The target was a secondary thiamine-phosphate synthase enzyme. Its site combined the face of one helix with neighbouring loops and strands, and the binder was an 84-residue minibinder with three helices.

Target sequence: MSLFTFELRSSQREELIDVTERVWAAVSRSGVTDGLCCLWVPHTTAAVCVNEAADPSVARDILDYLRQAVPQRGDYRHLEGNSDAHIKSTLVGAAETIPVQAGKLVLGTWQGIFFCEFDGPRTRRLHVKVTAG

Starting binder: SSEKEREREILEIFEDKNEAVLMAFKFFLERYKRFLKEAKKKLKKDPGNKKLQKNVKRMKFIEKVFKKLIKMAKKAIREAKAAQ

Folding the sequences together gives this model.
Amino acid sequence: MSLFTFELRSSQREELIDVTERVWAAVSRSGVTDGLCCLWVPHTTAAVCVNEAADPSVARDILDYLRQAVPQRGDYRHLEGNSDAHIKSTLVGAAETIPVQAGKLVLGTWQGIFFCEFDGPRTRRLHVKVTAG
Amino acid sequence: SSEKEREREILEIFEDKNEAVLMAFKFFLERYKRFLKEAKKKLKKDPGNKKLQKNVKRMKFIEKVFKKLIKMAKKAIREAKAAQ
């Protein structure tokens, strides 16, 4: 079983970063041919999701909706001014689990893996745990 | 980013040129062929759209990068076997 950690740099306050190649590289290095690829975001203001990578407008639509639903400005108790990022992180989630079969990530035709930045620009980490089974 | 920058980025991400990495490159080539086909369909419906033009160009660049990476990986695998 292997744990891989990648650093990522976000360039905007909010952005979805396609990390599919990075995650696949971890699977390749793990030598696991059948099992699970577990993703973990060790940040309270970022997240990970699987969604469409073919049309970049999908990522824009997701971010636009989250901004509308959870505005940056609001009557929040958290004094750092980033409560919206914490809420968005909770709504999307810090984890994904993707099957590995025949040495491949089991992704649908249009699926990509996205690191979701909600409080950037920052240097962030993504953990990738690949386990047989 | 430029084709060369993207190629370098992917080579850094994968590091090795072995059978598992070749399999990954083949997957990404097929993925970007499908993405390019879809992007071209959208551009035909709205040919002046600069965002769609950029997306087609980006998909073409990435497809070309993976074609080159597959050739490099196949060569490296052949050379490694010959040295055994």

The target helix presented T20, E21, R22, W24, A25, S28 and R29, while A53–R60 and A102–G112 supplied most of the remaining site. Every structure and effect here was computed, and none was confirmed by experiment.

Trial 1 was E15P+E38A+M59Q. Binder E15, in the first loop, had formed a salt bridge with target R29. Binder E38 had no stable partner, and M59 only grazed target A54. The variant was a keeper, predicted to bind better, and became the running best. P15 gave up the salt bridge and Q59 still grazed target A54, but A38 now rested against target W110. A small nonpolar side chain may have suited that ring better than glutamate, though no swap was tested alone.

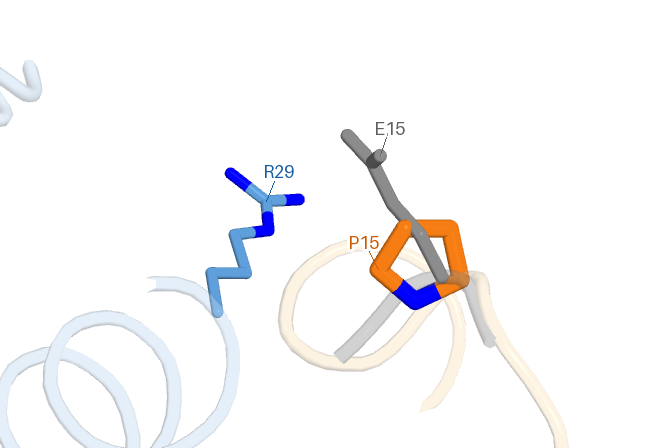
E15P near target R29, with the old side chain gray, the new one orange and the target residue blue. Each close-up shows one of several predicted models, with close polar atoms joined by dashes; the description keeps to bonds found in a majority of the models.

Trial 2, A24W+R31S, changed helix 2. Binder A24 had lain against target W24, and R31 had made a salt bridge to target D18 and a hydrogen bond to the target Q111 backbone. The verdict was sharply reduced predicted binding. No reliable pose emerged. Tryptophan may have overfilled the alanine's space, and serine was probably too short to reach the arginine's partners.

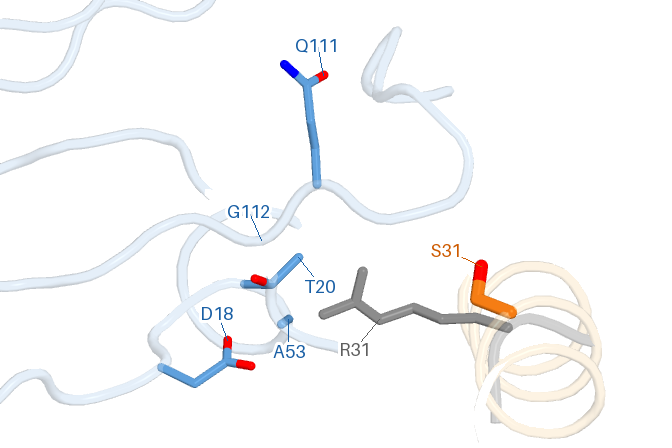
R31S overlaid on the earlier pose, near target D18 and Q111.

Trial 3 was A24I+F27E+F35S. Binder A24 and F27 had both met target W24, while F35, farther along helix 2, had covered target A53, A54 and W110. The variant was predicted to engage the target far less strongly than the running best. It could not be placed with confidence, plausibly because two aromatic contacts were removed while a snug position was enlarged.

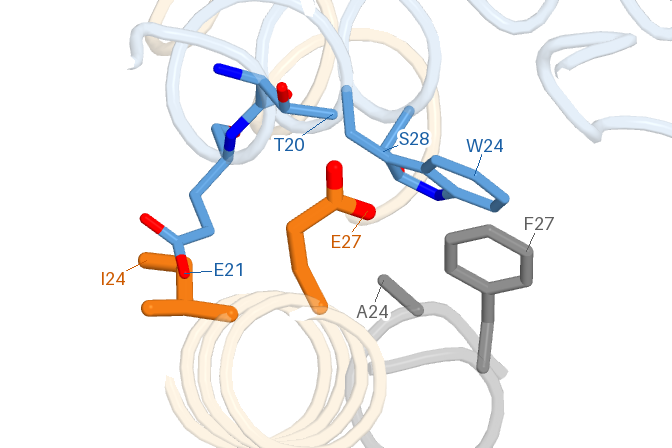
A24I+F27E overlaid on the earlier pose, around target W24.

Trial 4 was F27Y+E63V. Binder F27 had leaned on target W24, whereas E63 in helix 3 had no lasting contact. This variant was kept as the running best, with better predicted binding. Y27 preserved the ring contact, V63 stayed off the target, and binder M23 lost target G103. Tyrosine evidently fitted, but the contacts did not explain the gain.

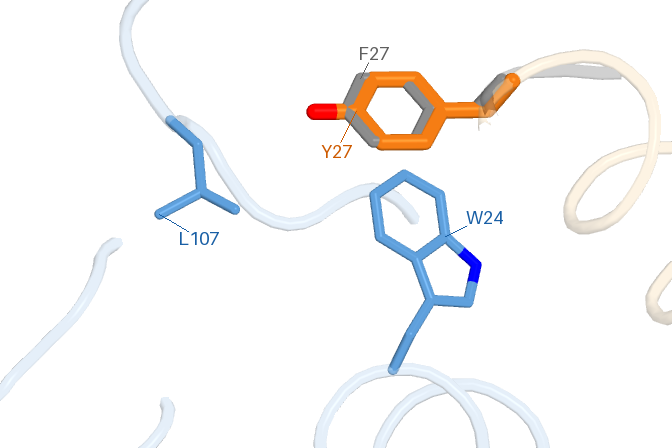
F27Y beside target W24 and L107.

Trial 5 was D16F+A24V+F35W. Binder loop residue D16 had no regular partner, A24 had touched target W24, and F35 had met target A53, A54 and W110. The computed verdict was much weaker binding. F16 found no partner, while V24 and W35 retained the old contacts and W35 added a hydrogen bond to the target T109 backbone. Binder M23 lost target K104, so the added bulk may have shifted helix 2.

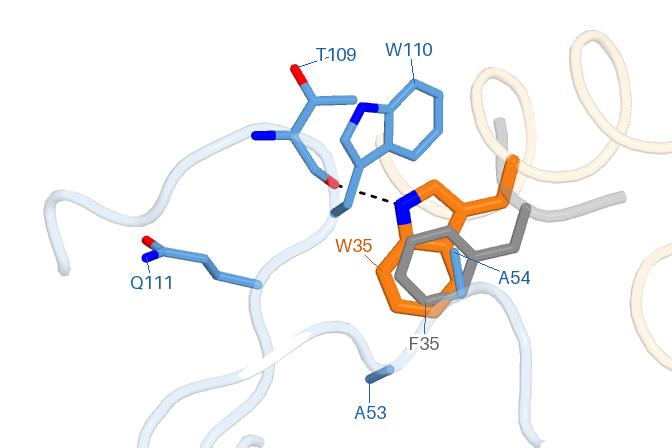
F35W among target A53, A54, T109 and W110.

Trial 6 was F14I+M23D. Binder F14 had reached from the loop to target E21, W24 and A25, and M23 had lain along target K104. Modelled engagement was far weaker than for the running best. Neither new residue held a contact, and binder A24 lost target W24. Removing a ring and introducing a short acid probably loosened the nonpolar cluster around that tryptophan.

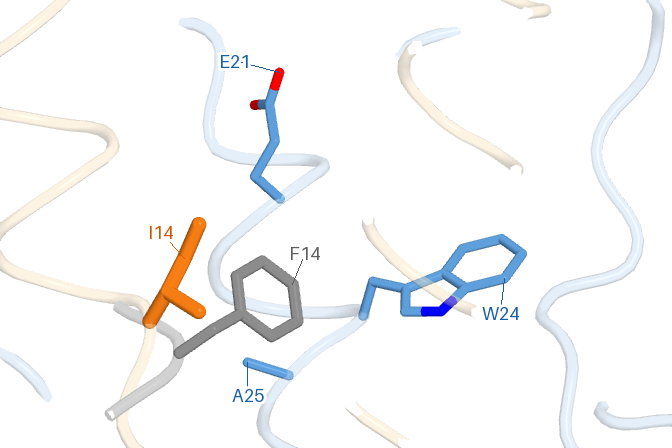
F14I near target E21, W24 and A25.

Trial 7, F14L+Y27M+F35K, replaced three binder rings. F14 and Y27 had shared target W24, and F35 had occupied the patch at target A53, A54 and W110. The variant was dropped, predicted to bind far worse. It had no dependable pose. Flexible chains probably replaced the flat rings poorly, and lysine brought charge to a largely nonpolar patch.

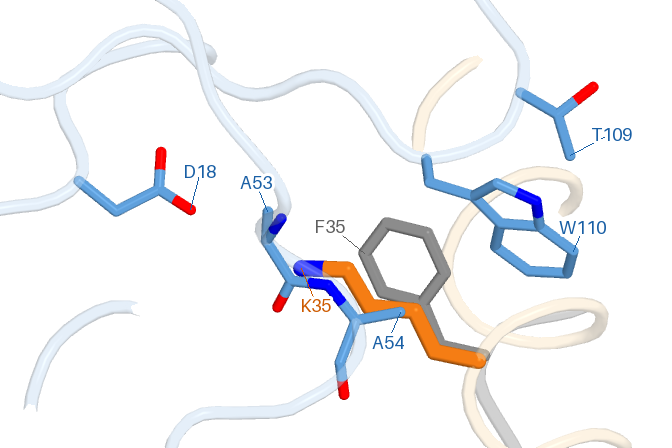
F35K overlaid on the earlier pose, near target A53, A54 and W110.

Trial 8 was A20K+F35M. Binder A20 had only brushed target S28, while F35 had spanned target A53, A54 and W110. The verdict was a large fall in predicted binding. K20 skimmed target S28 and G31, and M35 kept both target alanines but lost W110. This suggested that being nonpolar was not enough at position 35, although the lysine may have contributed.

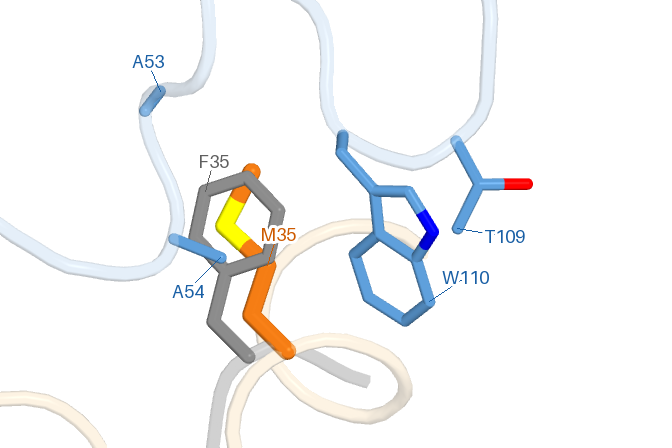
F35M beside target A53, A54 and W110.

Trial 9 was I10Y+Y32N+N55M. Binder I10 had touched target E21, and Y32 had hydrogen-bonded to it. Binder N55 had met target P56 and bonded to the target A54 backbone. The variant was modelled as engaging far less strongly than the running best. Y10 and N32 held no contacts, M55 moved to target W110, and the salt bridges from binder R6 and K42 disappeared. The lost polar links had probably helped align the binder.

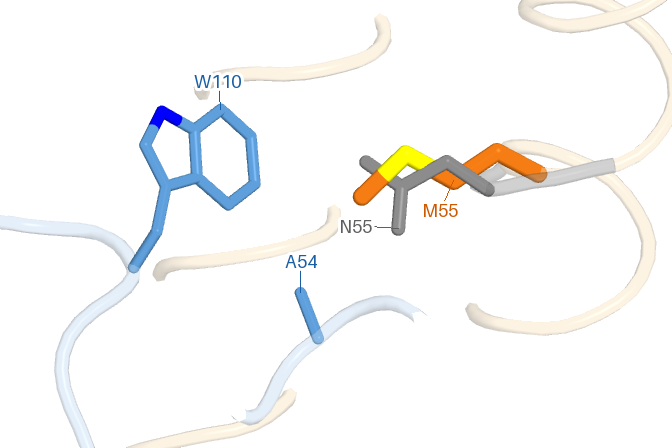
N55M near target A54 and W110, with the old binder overlaid on the new pose.

Trial 10 was I13M+I62R. Binder I13, at the end of helix 1, had rested on target E21 and R22, and I62 had no persistent contact. The variant was a keeper, expected to bind better, and became the running best. M13 kept both partners and R62 had none. Binder F14 traded target E21 for S28, P15 gained target R29, and M23 regained target G103. Unbranched methionine may have let the loop settle, but its share was not isolated.

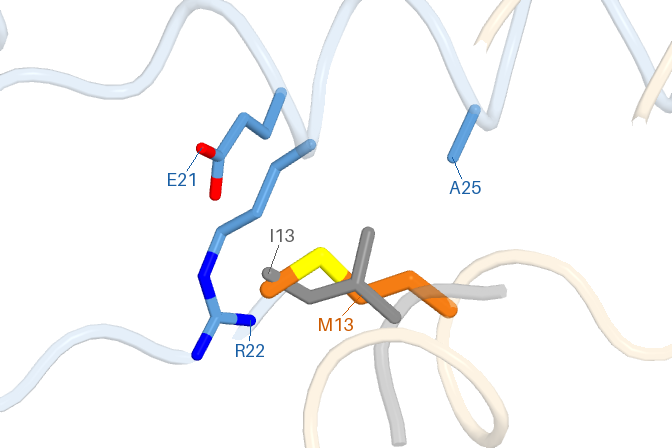
I13M beside target E21, R22 and A25.

Trial 11 was I10H+M13Y+R58D. Binder M13 had contacted target E21 and R22, I10 had grazed target E21, and R58 had skimmed target A53, A54 and P56. The predicted verdict was greatly reduced binding. H10 hydrogen-bonded to target E21, but Y13 kept only target R22 and D58 had no partner. Binder R6 lost its salt bridge and the loop lost target S28 and R29, perhaps displaced by the larger tyrosine.

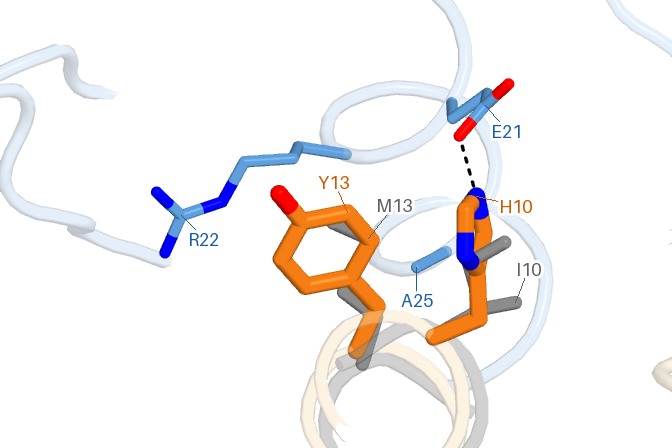
I10H+M13Y near target E21, R22 and A25.

Trial 12 was R34L+R58L. Both binder arginines had made only glancing contacts, R34 with target T109 and W110, and R58 with target A53, A54 and P56. The variant was predicted to engage about as strongly as the running best, which stayed in place. L34 grazed the same residues and L58 had no stable contact, suggesting that both positions were peripheral.

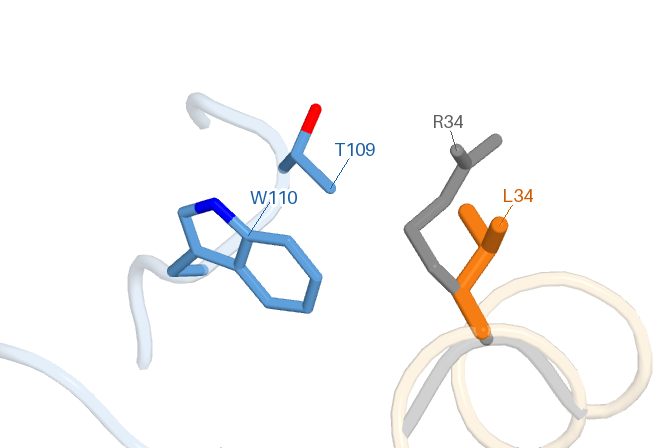
R34L near target T109 and W110.

Trial 13 was Y27Q+F35R. Binder Y27 had lain on target W24, and F35 on target A53, A54 and W110. The variant was dropped, with far worse computed binding. Its placement was uncertain, plausibly because both target tryptophans lost an aromatic partner to a polar chain.

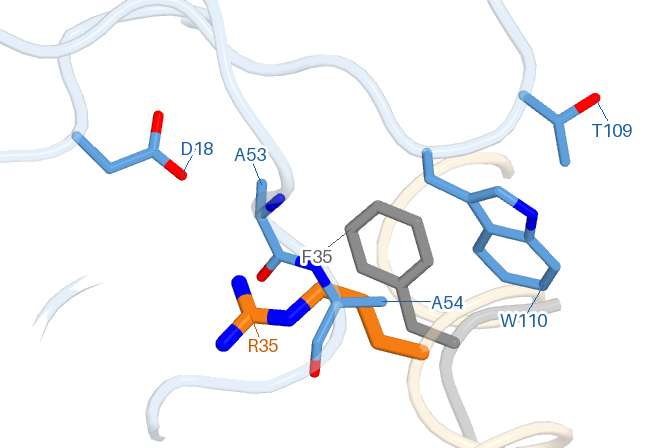
F35R overlaid on the earlier pose, near target A53, A54 and W110.

Trial 14 was R6N+P15I+N55I. Binder R6 had paired with target E21, P15 had touched target R29, and N55 had met target P56 and the A54 backbone. The verdict was much poorer predicted binding, with no trustworthy pose. Asparagine could not supply arginine's charge, nor isoleucine a side-chain hydrogen bond, so polar anchors were probably lost in two parts of the site.

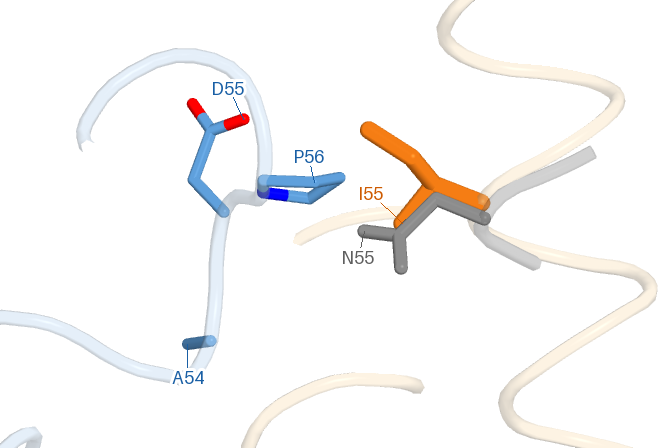
N55I overlaid on the earlier pose, near target A54, D55 and P56.

Trial 15 was F28L+N55D+V65R. Binder F28 had covered target T20, E21 and W24, N55 had bonded to the target A54 backbone, and V65 had no partner. Predicted engagement fell far below that of the running best. L28 lost target T20, binder D55 kept only target P56, and R65 stayed off the target. Leucine probably underfilled the space, and charged aspartate could not donate the amide's hydrogen bond.

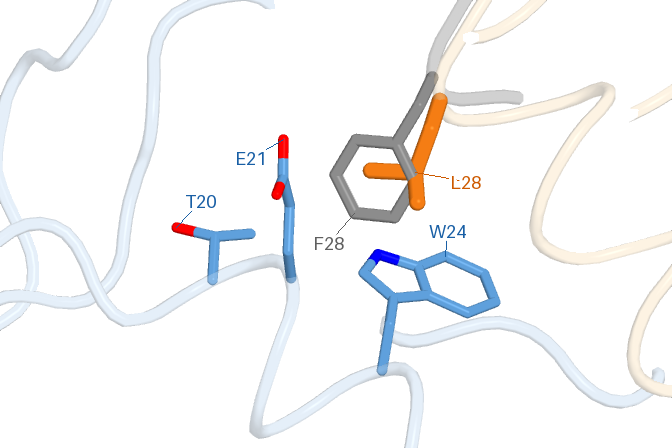
F28L beside target T20, E21 and W24.

Trial 16 was F14L+Y32S. Binder F14 had spanned target W24, A25 and S28, and Y32 had hydrogen-bonded to target E21. The variant was set aside, predicted to bind far worse. L14 reached only target A25, and S32 had no partner. Both seemed too short, and new contacts elsewhere, including a salt bridge from binder R62 to target E21, did not compensate.

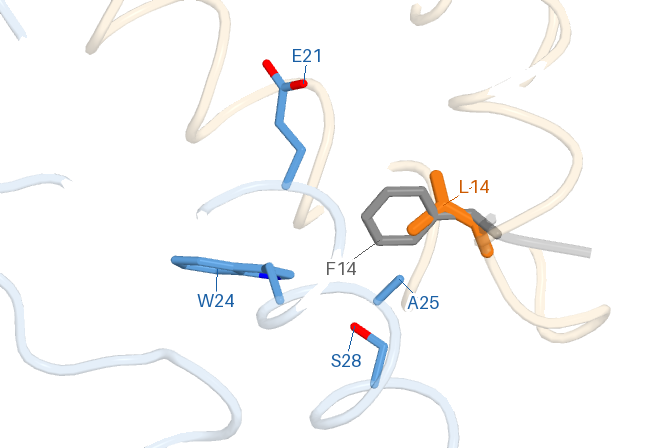
F14L near target W24, A25 and S28.

Trial 17 was F14D+A38L. Binder F14 had sat on target W24, A25 and S28, and A38 on target W110. The modelled verdict was a steep loss of binding. L38 kept its partner, but D14 had none, and binder M13 and P15 also let go. An acid in place of the ring probably released this whole stretch from the target helix.

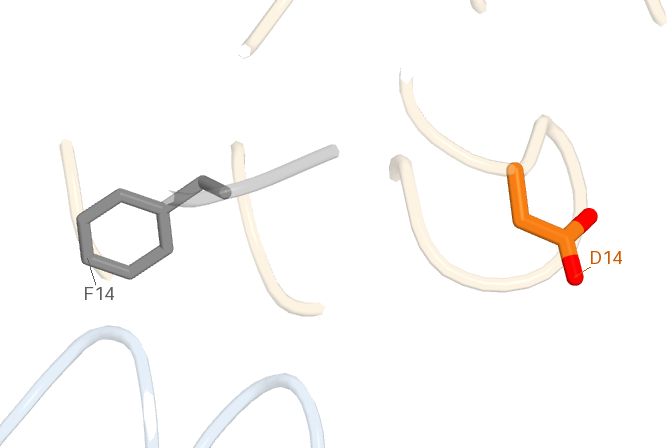
F14D, with the old binder overlaid on the new pose.

Trial 18 was A24V+Y27Q, at two binder positions that had both touched target W24. The variant was expected to engage far less strongly than the running best. Both new residues still met that ring, and Q27 also reached target K104, but binder P15 and M23 lost their contacts. The loss at M23 echoed trial 5, which also carried A24V, hinting that valine pushed helix 2 outward.

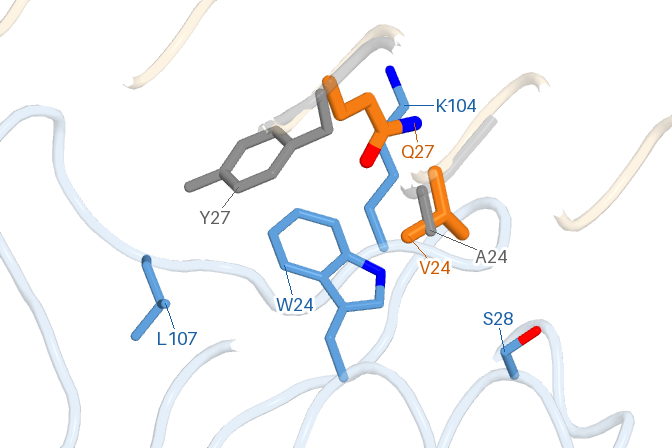
A24V+Y27Q near target W24 and K104.

Trial 19 was M23E+Y27R. Binder M23 had rested on target G103 and K104, and Y27 on target W24. The variant was dropped, as predicted binding was far worse. No convincing pose was found. Although glutamate can pair with lysine and arginine can stack on tryptophan, this patch seemed to prefer uncharged packing.

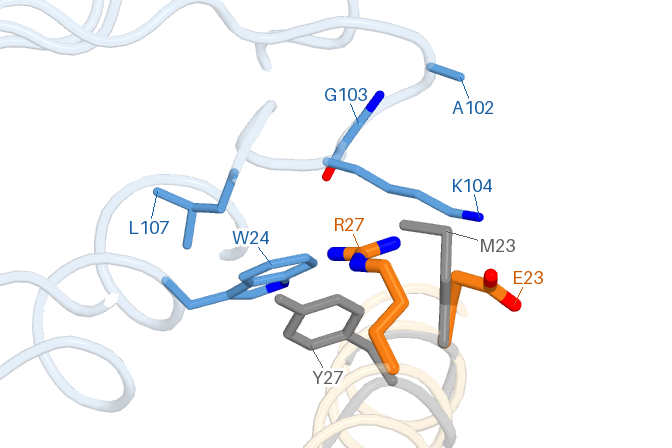
M23E+Y27R overlaid on the earlier pose, near target W24, G103 and K104.

The overall best was the trial 10 design, which carried E15P+E38A+M59Q, F27Y+E63V and I13M+I62R. It was predicted to bind far better than the start, with a confidently modelled interface.

Final binder: SSEKEREREILEMFPDKNEAVLMAFKYFLERYKRFLKAAKKKLKKDPGNKKLQKNVKRQKFRVKVFKKLIKMAKKAIREAKAAQ

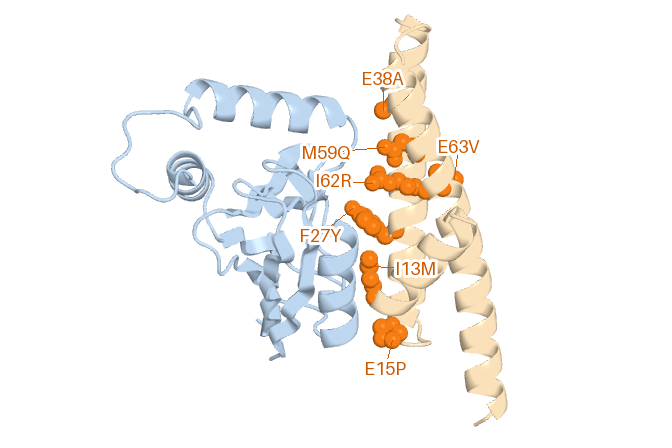
The final complex, with the target pale blue, the binder pale orange and side chains that differ from the start as orange spheres.

The predictions favored a binder that covered the target's W24 and W110, although swaps always came in groups, so each position's preference remained an inference. Around target W24, they favored aromatic rings at binder positions 14, 27 and 28 and a small alanine at 24, flanked by M13, P15 and M23. At target A53, A54 and W110, they favored phenylalanine at binder position 35, with alanine at 38 beside the tryptophan. Polar links framed these patches: binder R6 and Y32 to target E21, binder K42 to target D55, and binder R31 and N55 to the target backbone at Q111 and A54, respectively.

Binder positions 34 and 58 tolerated leucine without predicted benefit. The predictions argued against enlarging binder A24, replacing its aromatic neighbours with aliphatic or polar chains, putting an acid at 23, stripping the polar links, or exchanging F35, even for tryptophan.